The target is a PadR family transcriptional regulator from Nonomuraea.

Target sequence: MARGNQALSRFTDVALLVLISLAEGQKHGYRMIGDIEEFSGTSLEPGTLYGALMRLEEDGLIEAVQSVERHSPYRITETGRDALREQLGMLRRIEQAGVSRVV

Starting antibody Fv, with the heavy (H:) and light (L:) chains each numbered sequentially: VH: QVQLVESGGGVVQPGRSLRLSCAASGFTLSSYTMHWVRQTTGKGLEWVAIILKLGNNKYYADSVKGRLTISRDNSKNTLYLQMNSLRVEDTALYYCARNIRGPGRFINALDIWGQGTMVTVSS VL: DIQMTQSPSTLSASVGDRVTITCRASQSIDDDLAWYQQKPGKAPNLLIYKASTLQSGVPSRFSGSGSGTEFTLTISSLQPDDFATYYCQQGVSPPTFGQGTRVEIK

Computed backbone of the complex, before any changes:
Amino acid sequence: MARGNQALSRFTDVALLVLISLAEGQKHGYRMIGDIEEFSGTSLEPGTLYGALMRLEEDGLIEAVQSVERHSPYRITETGRDALREQLGMLRRIEQAGVSRVV
Amino acid sequence: QVQLVESGGGVVQPGRSLRLSCAASGFTLSSYTMHWVRQTTGKGLEWVAIILKLGNNKYYADSVKGRLTISRDNSKNTLYLQMNSLRVEDTALYYCARNIRGPGRFINALDIWGQGTMVTVSS
Amino acid sequence: DIQMTQSPSTLSASVGDRVTITCRASQSIDDDLAWYQQKPGKAPNLLIYKASTLQSGVPSRFSGSGSGTEFTLTISSLQPDDFATYYCQQGVSPPTFGQGTRVEIK
Repeated sequence: MARGNQALSRFTDVALLVLISLAEGQKHGYRMIGDIEEFSGTSLEPGTLYGALMRLEEDGLIEAVQSVERHSPYRITETGRDALREQLGMLRRIEQAGVSRVV
Repeated sequence: QVQLVESGGGVVQPGRSLRLSCAASGFTLSSYTMHWVRQTTGKGLEWVAIILKLGNNKYYADSVKGRLTISRDNSKNTLYLQMNSLRVEDTALYYCARNIRGPGRFINALDIWGQGTMVTVSS
Repeated sequence: DIQMTQSPSTLSASVGDRVTITCRASQSIDDDLAWYQQKPGKAPNLLIYKASTLQSGVPSRFSGSGSGTEFTLTISSLQPDDFATYYCQQGVSPPTFGQGTRVEIK
């Protein structure tokens, strides 16, 4: 049975992927890249990741965790979790509509 | 039957280079994120480098940045550590290690280790 | 770096004893902690990951618990094969390891 469209996966919102990764637990950027590769097959460049992190932090969806390290891990905020749940709900409705029409 | 075997260690003077090899058998190397970790009696276990599964991203400990390079050759199922500008503090037993694979998630834990290859840097 | 501190450094025990080893992180690492066993002349062997998940093939007498900054490895009934050095490792950032706990025969 053929897998889904790989070209479509290339356009997956990086911010969504970051929120999914951080919903499991706080982590450094390189760990997010590794995690995103595992669940999505998308290989992110560090610059693309940090651009998304800056925007998500500015919007209050994630925050840097204070630590003894120069570069802190990030964690998802409650606002970020709410945003993620809403987006996943929308994606679930989109998937259900698509599956019912493609079969 | 899954195995990692390191080679290429030896005794060298400071400032010299070595290339370590790690031959994988019983699994496909490119299906896993891979690490180098070193061990000394003074500092214990110290992570050195990682190459992510897809091969595009590599990361290094601050103590080795710019001097050590991780790479792999998928056709030979072999991981490498190129070690340049070696220092006395790089003296250690070097392990390659495989990152455990969880379905759809990255777990930072090392499930398969080689037996190590010794690098001694001394004048 | 996130420092990982183990206690005790050395522990003497008899076969059949319950053994507990503690690992403390310098900041919260949630549950992103692994435990390893190492015997002399051998590479480390993964016992537990994500604080409490037992690696395949590891005997059920091993268990892990904890979250945040404090974690324990417990061996419910020590066996001859368990005399070794044990290490914890955080996985939130670039990995760092505890200094080890050596479990010796009493």

All structures and binding outcomes here are predictions from modeled complexes, not measurements.

What does H:L52F do in CDR-H2?

Result: Predicted affinity is higher, and this mutant becomes the parent. H:Leu52 rests against the target's Ile33, Gly34 and Glu37. Phenylalanine keeps the first two contacts and trades Glu37 for Tyr30. The likely benefit is that a broad, nonpolar ring suits the patch of helix formed by a tyrosine, an isoleucine and a glycine, whose lack of a side chain lets it come close.

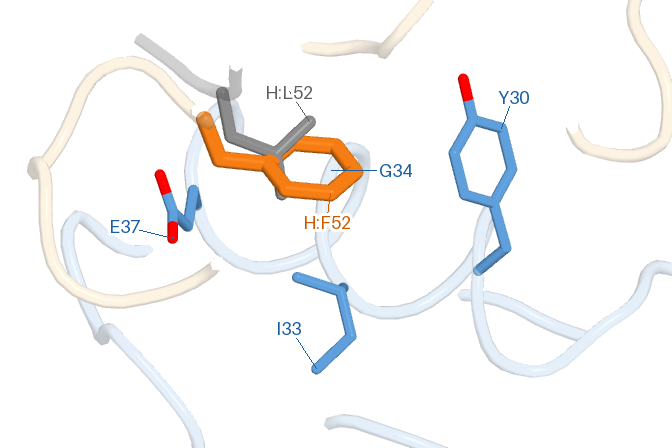
H:L52F beside target Tyr30, Ile33, Gly34 and Glu37, with the old side chain in gray, the new one in orange and target residues in blue. In every panel, a dashed line is a polar contact in that particular model; only those that persist from model to model count as bonds in the text.

How does H:N108L fare in CDR-H3?

Result: The mutant has lower predicted affinity and is set aside. H:Asn108 forms a hydrogen bond with the target's Tyr30. A leucine side chain cannot do so, and here it only grazes that residue. In this parent, a polar contact seems to be surrendered with little packing in return.

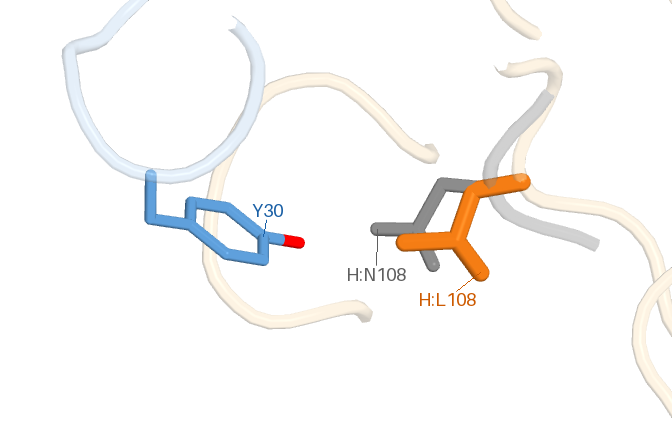
H:N108L near target Tyr30.

What happens with H:G102L/L:G91D?

Result: Predicted affinity is about the same, so the parent stays. Position H:102 hardly reaches the target's Glu38 as either glycine or leucine. L:Asp91 keeps the backbone hydrogen bond to target Arg31 and adds packing and a salt bridge with it, while L:Lys50 pairs with target Glu24. However, H:Leu54 and H:Asn56 lose contact with target Ser43. Gains and losses may cancel, or the new charge pairs may barely repay the cost of shedding water.

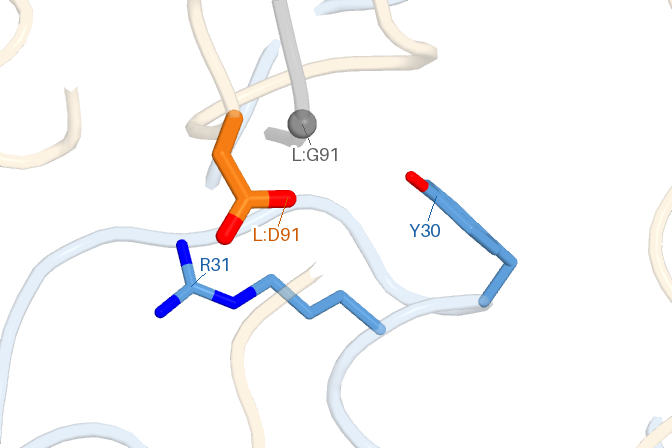
L:G91D with target Tyr30 and Arg31.

What is the effect of L:P94L in CDR-L3?

Result: Predicted affinity is lower, and the replacement is not kept. Proline and leucine both lie against the target's Tyr30, so the contacts do not explain the drop. Proline restricts the backbone and may help shape this version of the loop.

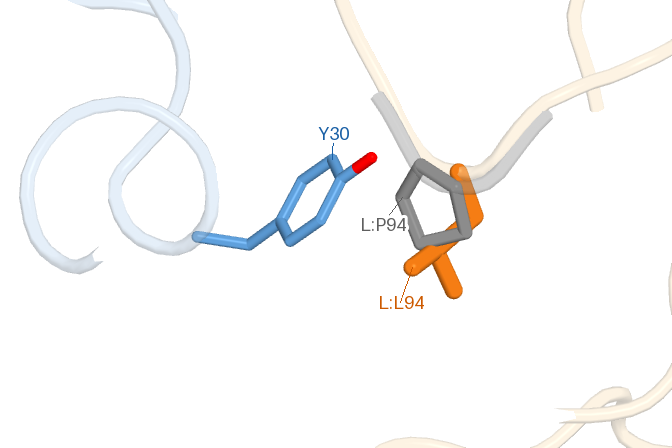
L:P94L next to target Tyr30.

How does H:L54F/H:N57S/L:S93D compare with the parent?

Result: Its predicted affinity is much lower, and the parent is retained. H:Leu54 makes a backbone hydrogen bond to the target's Glu37 and nestles against that residue, Gly41, Thr42 and Ser43. Phenylalanine loses the bond and the Thr42 contact, suggesting a poorer fit where the helix turns into a loop. H:Ser57 preserves the asparagine's contacts with target Ile33 and the Leu44 backbone. L:Asp93 still touches target His28, but brings a negative charge to the neighborhood of target Glu69. Any of the three could contribute.

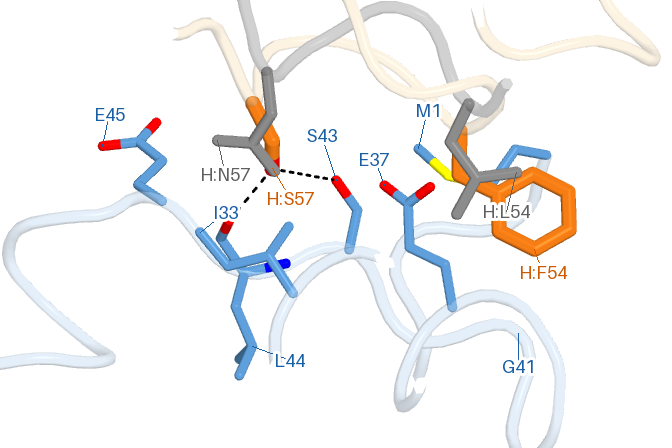
H:L54F/H:N57S among target residues including Ile33, Glu37, Gly41, Ser43 and Leu44.

What comes of H:F52Y/H:Y59S/H:G104R?

Result: This mutant is dropped, with lower predicted affinity than the parent. H:Tyr52 retains the phenylalanine's contacts and adds a hydrogen bond to the backbone of target Tyr30. H:Arg104 reaches target Phe39, which glycine only brushed. Meanwhile, H:Tyr59 lay against target Tyr30, and serine makes no lasting target contact. Losing that ring is a plausible cost, though it cannot be separated from the other replacements.

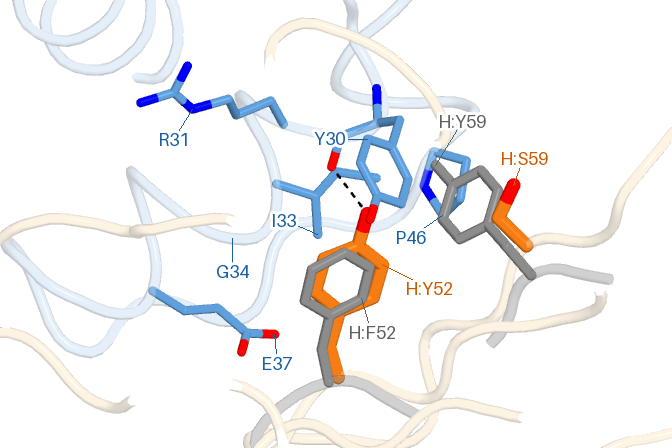
H:F52Y/H:Y59S around target Tyr30, Arg31, Ile33, Gly34, Glu37 and Pro46.

What does H:R101H do in CDR-H3?

Result: Predicted affinity is essentially unchanged, and the parent stands. Arginine and histidine both make only glancing contact with the target's Glu38. The arginine forms no salt bridge there, so removing its charge apparently costs little.

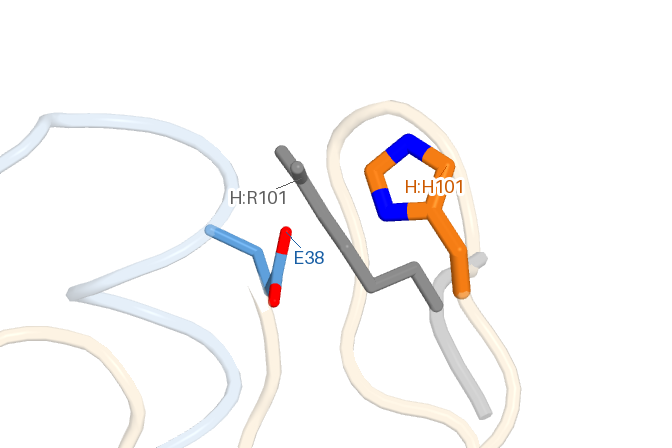
H:R101H near target Glu38.

How does L:G91S/L:V92F fare in CDR-L3?

Result: Predicted affinity is higher, and both replacements pass into the new parent. L:Ser91 keeps the glycine's backbone hydrogen bond to target Arg31. In the outgoing parent, L:Val92 offers only a backbone hydrogen bond to target His28. Phenylalanine instead spreads across the target's Gln26, His28 and Pro73, and its backbone bonds to Arg31. An unfavorable approach between L:Lys50 and target Arg31, both positive, also disappears. A flat ring is well suited to histidine and proline surfaces and may account for the gain, although the serine could share in it.

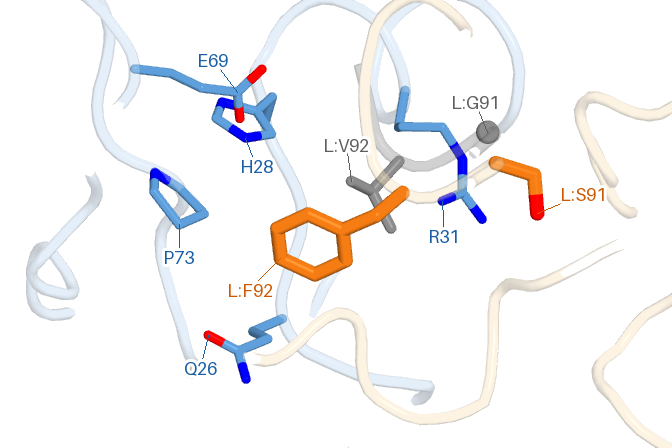
L:G91S/L:V92F with target Gln26, His28, Arg31, Glu69 and Pro73.

What happens with H:R105H/L:F92V?

Result: Predicted affinity comes out lower, so neither replacement is kept. H:Arg105 lies along the target's Glu24 and forms a salt bridge with it, whereas the shorter, mostly neutral histidine manages only a hydrogen bond. L:Val92 gives up the ring's packing and scarcely meets target His28 and Arg31. L:Lys50 also sits close to target Arg31 again. Both sites lose interactions, so the cost cannot be assigned to either alone.

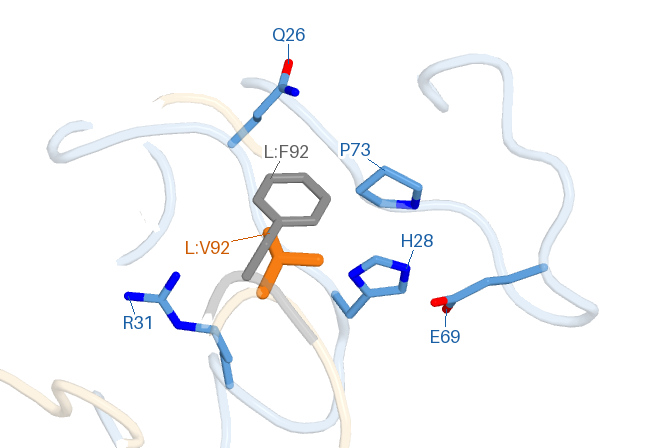
L:F92V with target Gln26, His28, Arg31, Glu69 and Pro73.

What is the effect of H:G104I/L:S93W?

Result: Predicted affinity is far lower, and the parent is unchanged. H:Ile104, like glycine, only skims the target's Asp35, Glu38 and Phe39. L:Ser93 touches target His28 and hydrogen-bonds to Glu69. Tryptophan loses that bond while adding contacts with target Tyr30 and His71. Farther away, H:Leu54 lets go of target Thr42 and Ser43, and H:Asn56 loses its bond to Ser43. The added bulk may shift how the antibody sits, or isoleucine may hinder a bend that glycine allows in CDR-H3.

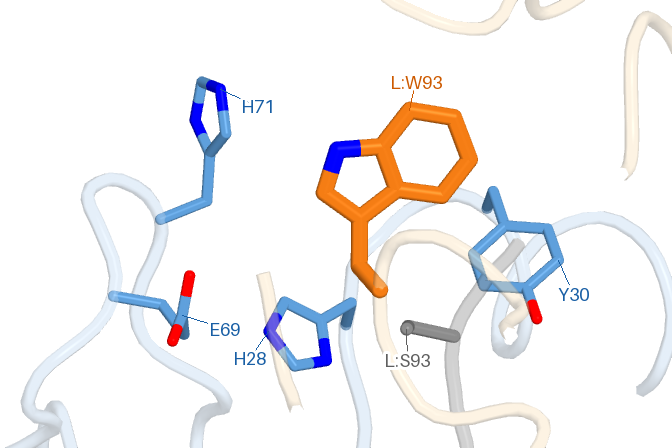
L:S93W beside target His28, Tyr30, Glu69 and His71.

How does H:F52T/L:S91T compare with the parent?

Result: The mutant is discarded, as its predicted affinity is much lower. Threonine at H:52 abandons the target's Tyr30, Ile33 and Gly34 and just grazes Glu37. Nearby H:Leu54 loses its hold on target Glu37 and Gly41. L:Thr91 keeps the backbone bond to target Arg31. The visible damage centers on CDR-H2, which fits the idea that H:52 needs a large nonpolar surface, though an effect of L:Thr91 is not excluded.

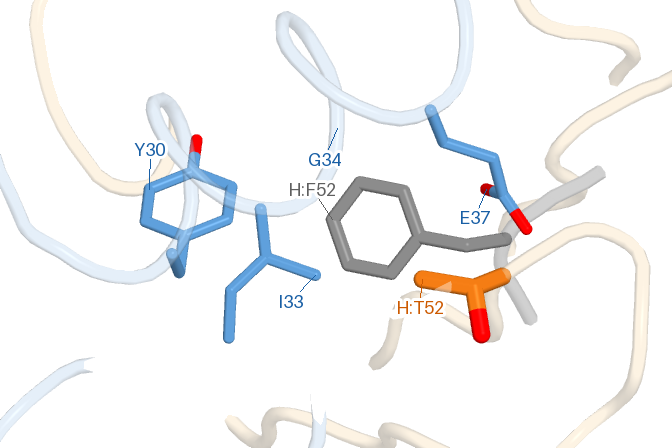
H:F52T with target Tyr30, Ile33, Gly34 and Glu37.

What does H:Y59M do in CDR-H2?

Result: There is little change in predicted affinity, and the parent keeps its tyrosine. Methionine contacts the target's Tyr30 just as tyrosine does. Elsewhere, H:Phe106 gains contact with that residue and L:Phe92 loses its backbone bond to target Arg31. Position H:59 seems to need enough nonpolar reach to meet the target's ring, but need not be aromatic.

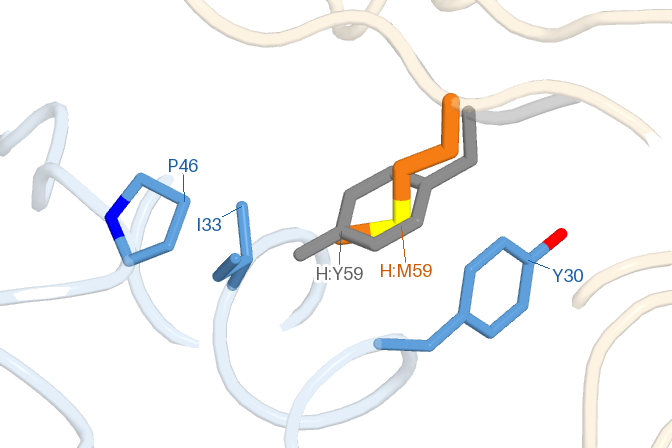
H:Y59M near target Tyr30, Ile33 and Pro46.

What comes of L:D31S/L:F92Y?

Result: Predicted affinity is lower, leaving the parent in place. Neither aspartate nor serine at L:31 makes a persistent target contact. L:Tyr92 keeps the interactions with target His28 and Arg31 and hydrogen-bonds to Gln26, but no longer lies against Gln26 or Pro73. CDR-H2 also loses contacts with target Thr42 and Ser43. The hydroxyl may draw the ring away from a better position, though an indirect effect of losing the L:31 charge is possible.

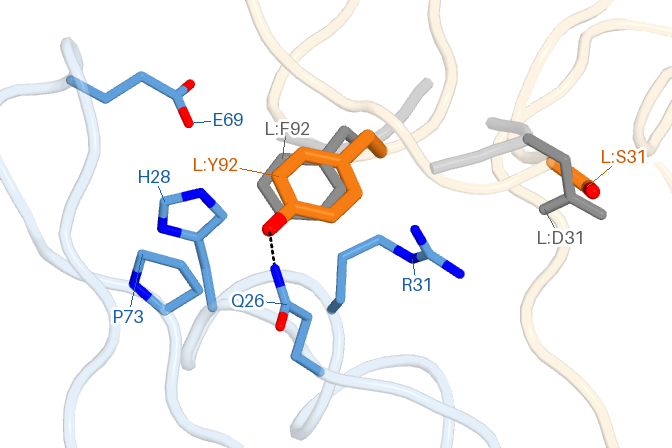
L:D31S/L:F92Y with target Gln26, His28, Arg31, Glu69 and Pro73.

How does H:N56K/H:N108L/L:P94L fare?

Result: Predicted affinity is higher, and all three replacements are carried forward. H:Lys56 gives up the asparagine's hydrogen bond to target Ser43 and only brushes it. H:Leu108 loses the bond to target Tyr30 and the contact with Arg31, but now sits against the Tyr30 ring. L:Leu94 contacts that ring as proline did. The backbones of L:Ser91 and L:Ser93 gain hydrogen bonds to target Tyr30, while L:Phe92 loses its bond to Arg31.

Each leucine lowered predicted affinity when tried alone, before L:Ser91 and L:Phe92 were present. Together, in this remodeled setting, they may let CDR-L3 settle differently around the target's tyrosine. The lysine might also benefit from the acidic target surface nearby. No mutant separates these possibilities.

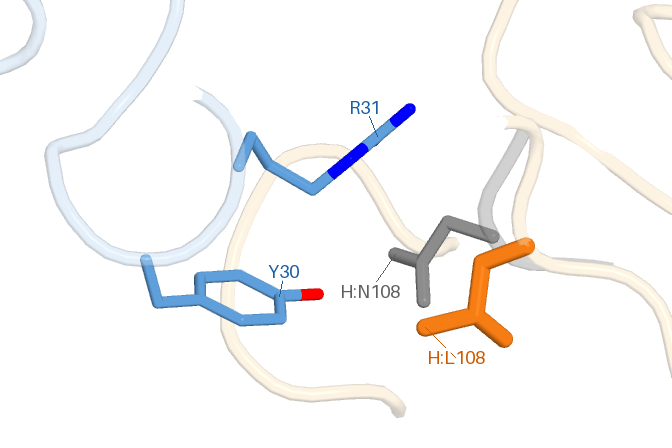
H:N108L beside target Tyr30 and Arg31.

What happens with H:F106Y/L:P95F?

Result: With lower predicted affinity, the mutant does not replace the parent. H:Phe106 covers the target's Arg31, Gly34 and Asp35 and makes a backbone hydrogen bond to Asp35. Tyrosine loses that bond and exchanges Arg31 for Glu38. L:Phe95 makes fuller contact with target Tyr30 than proline did, and a backbone bond to Tyr30 moves from L:Ser93 to L:Leu94. A displaced H:106 ring or a reshaped CDR-L3 could explain the loss.

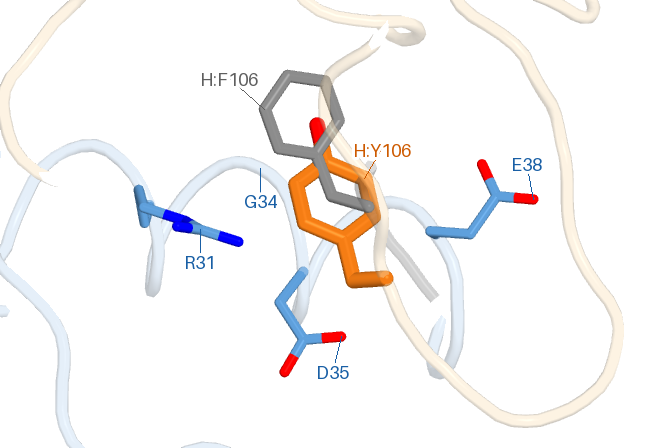
H:F106Y with target Arg31, Gly34, Asp35 and Glu38.

The best design overall carries H:L52F/H:N56K/H:N108L/L:G91S/L:V92F/L:P94L. Its predicted affinity is much higher than that of the starting antibody, and its interface is modeled with confidence.

Final sequence: VH: QVQLVESGGGVVQPGRSLRLSCAASGFTLSSYTMHWVRQTTGKGLEWVAIIFKLGKNKYYADSVKGRLTISRDNSKNTLYLQMNSLRVEDTALYYCARNIRGPGRFILALDIWGQGTMVTVSS VL: DIQMTQSPSTLSASVGDRVTITCRASQSIDDDLAWYQQKPGKAPNLLIYKASTLQSGVPSRFSGSGSGTEFTLTISSLQPDDFATYYCQQSFSLPTFGQGTRVEIK

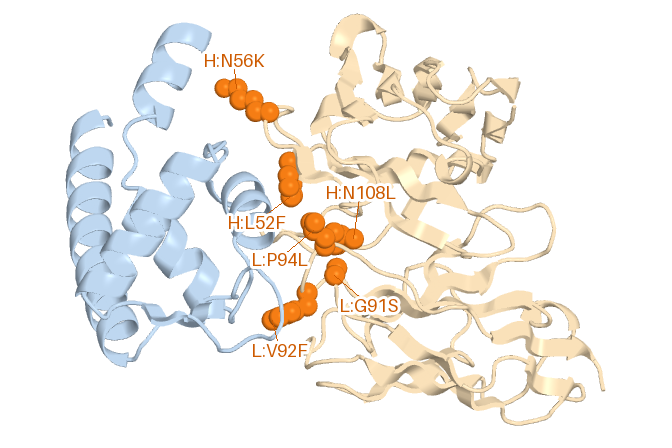
The whole final complex, with the target in pale blue, the binder in pale orange and side chains that differ from the start as orange spheres.

What does this target want from a binder?

The predictions favor nonpolar cover for the target's helix from Tyr30 to Asp35. H:Phe52, the only improvement isolated to a single replacement, spans Tyr30, Ile33 and Gly34, and H:Phe106 covers Arg31, Gly34 and Asp35. Tyrosine or methionine serves at H:59. Leucines at H:108 and L:94 also meet target Tyr30, but are favored only in the final combination. On either side, the favored residues are L:Phe92, against target Gln26, His28 and Pro73, and H:Leu54, against target Glu37 and Gly41 through Ser43.

Polar contacts surround this core. Salt bridges join H:Arg105 to target Glu24, H:Lys53 to target Glu38 and L:Asp32 to target Arg31, although the last two binder positions were never varied. H:Asn57 hydrogen-bonds to target Glu37, Ser43 and Leu44. Small serines at L:91 and L:93 bond to target Tyr30 through their backbones, with L:Ser93 also reaching target Glu69.

The predictions argue against small polar residues at H:52 or H:59, a ring at H:54, acidic or bulky residues at L:93, and tyrosine in place of any of the three phenylalanines, though each warning comes from a mutant with several replacements. Changes at the fringe positions H:101 and H:102 bring no evident gain. Above all, the models favor preserving the fit of CDR-H2, since every large fall in predicted affinity comes with lost contacts at H:54.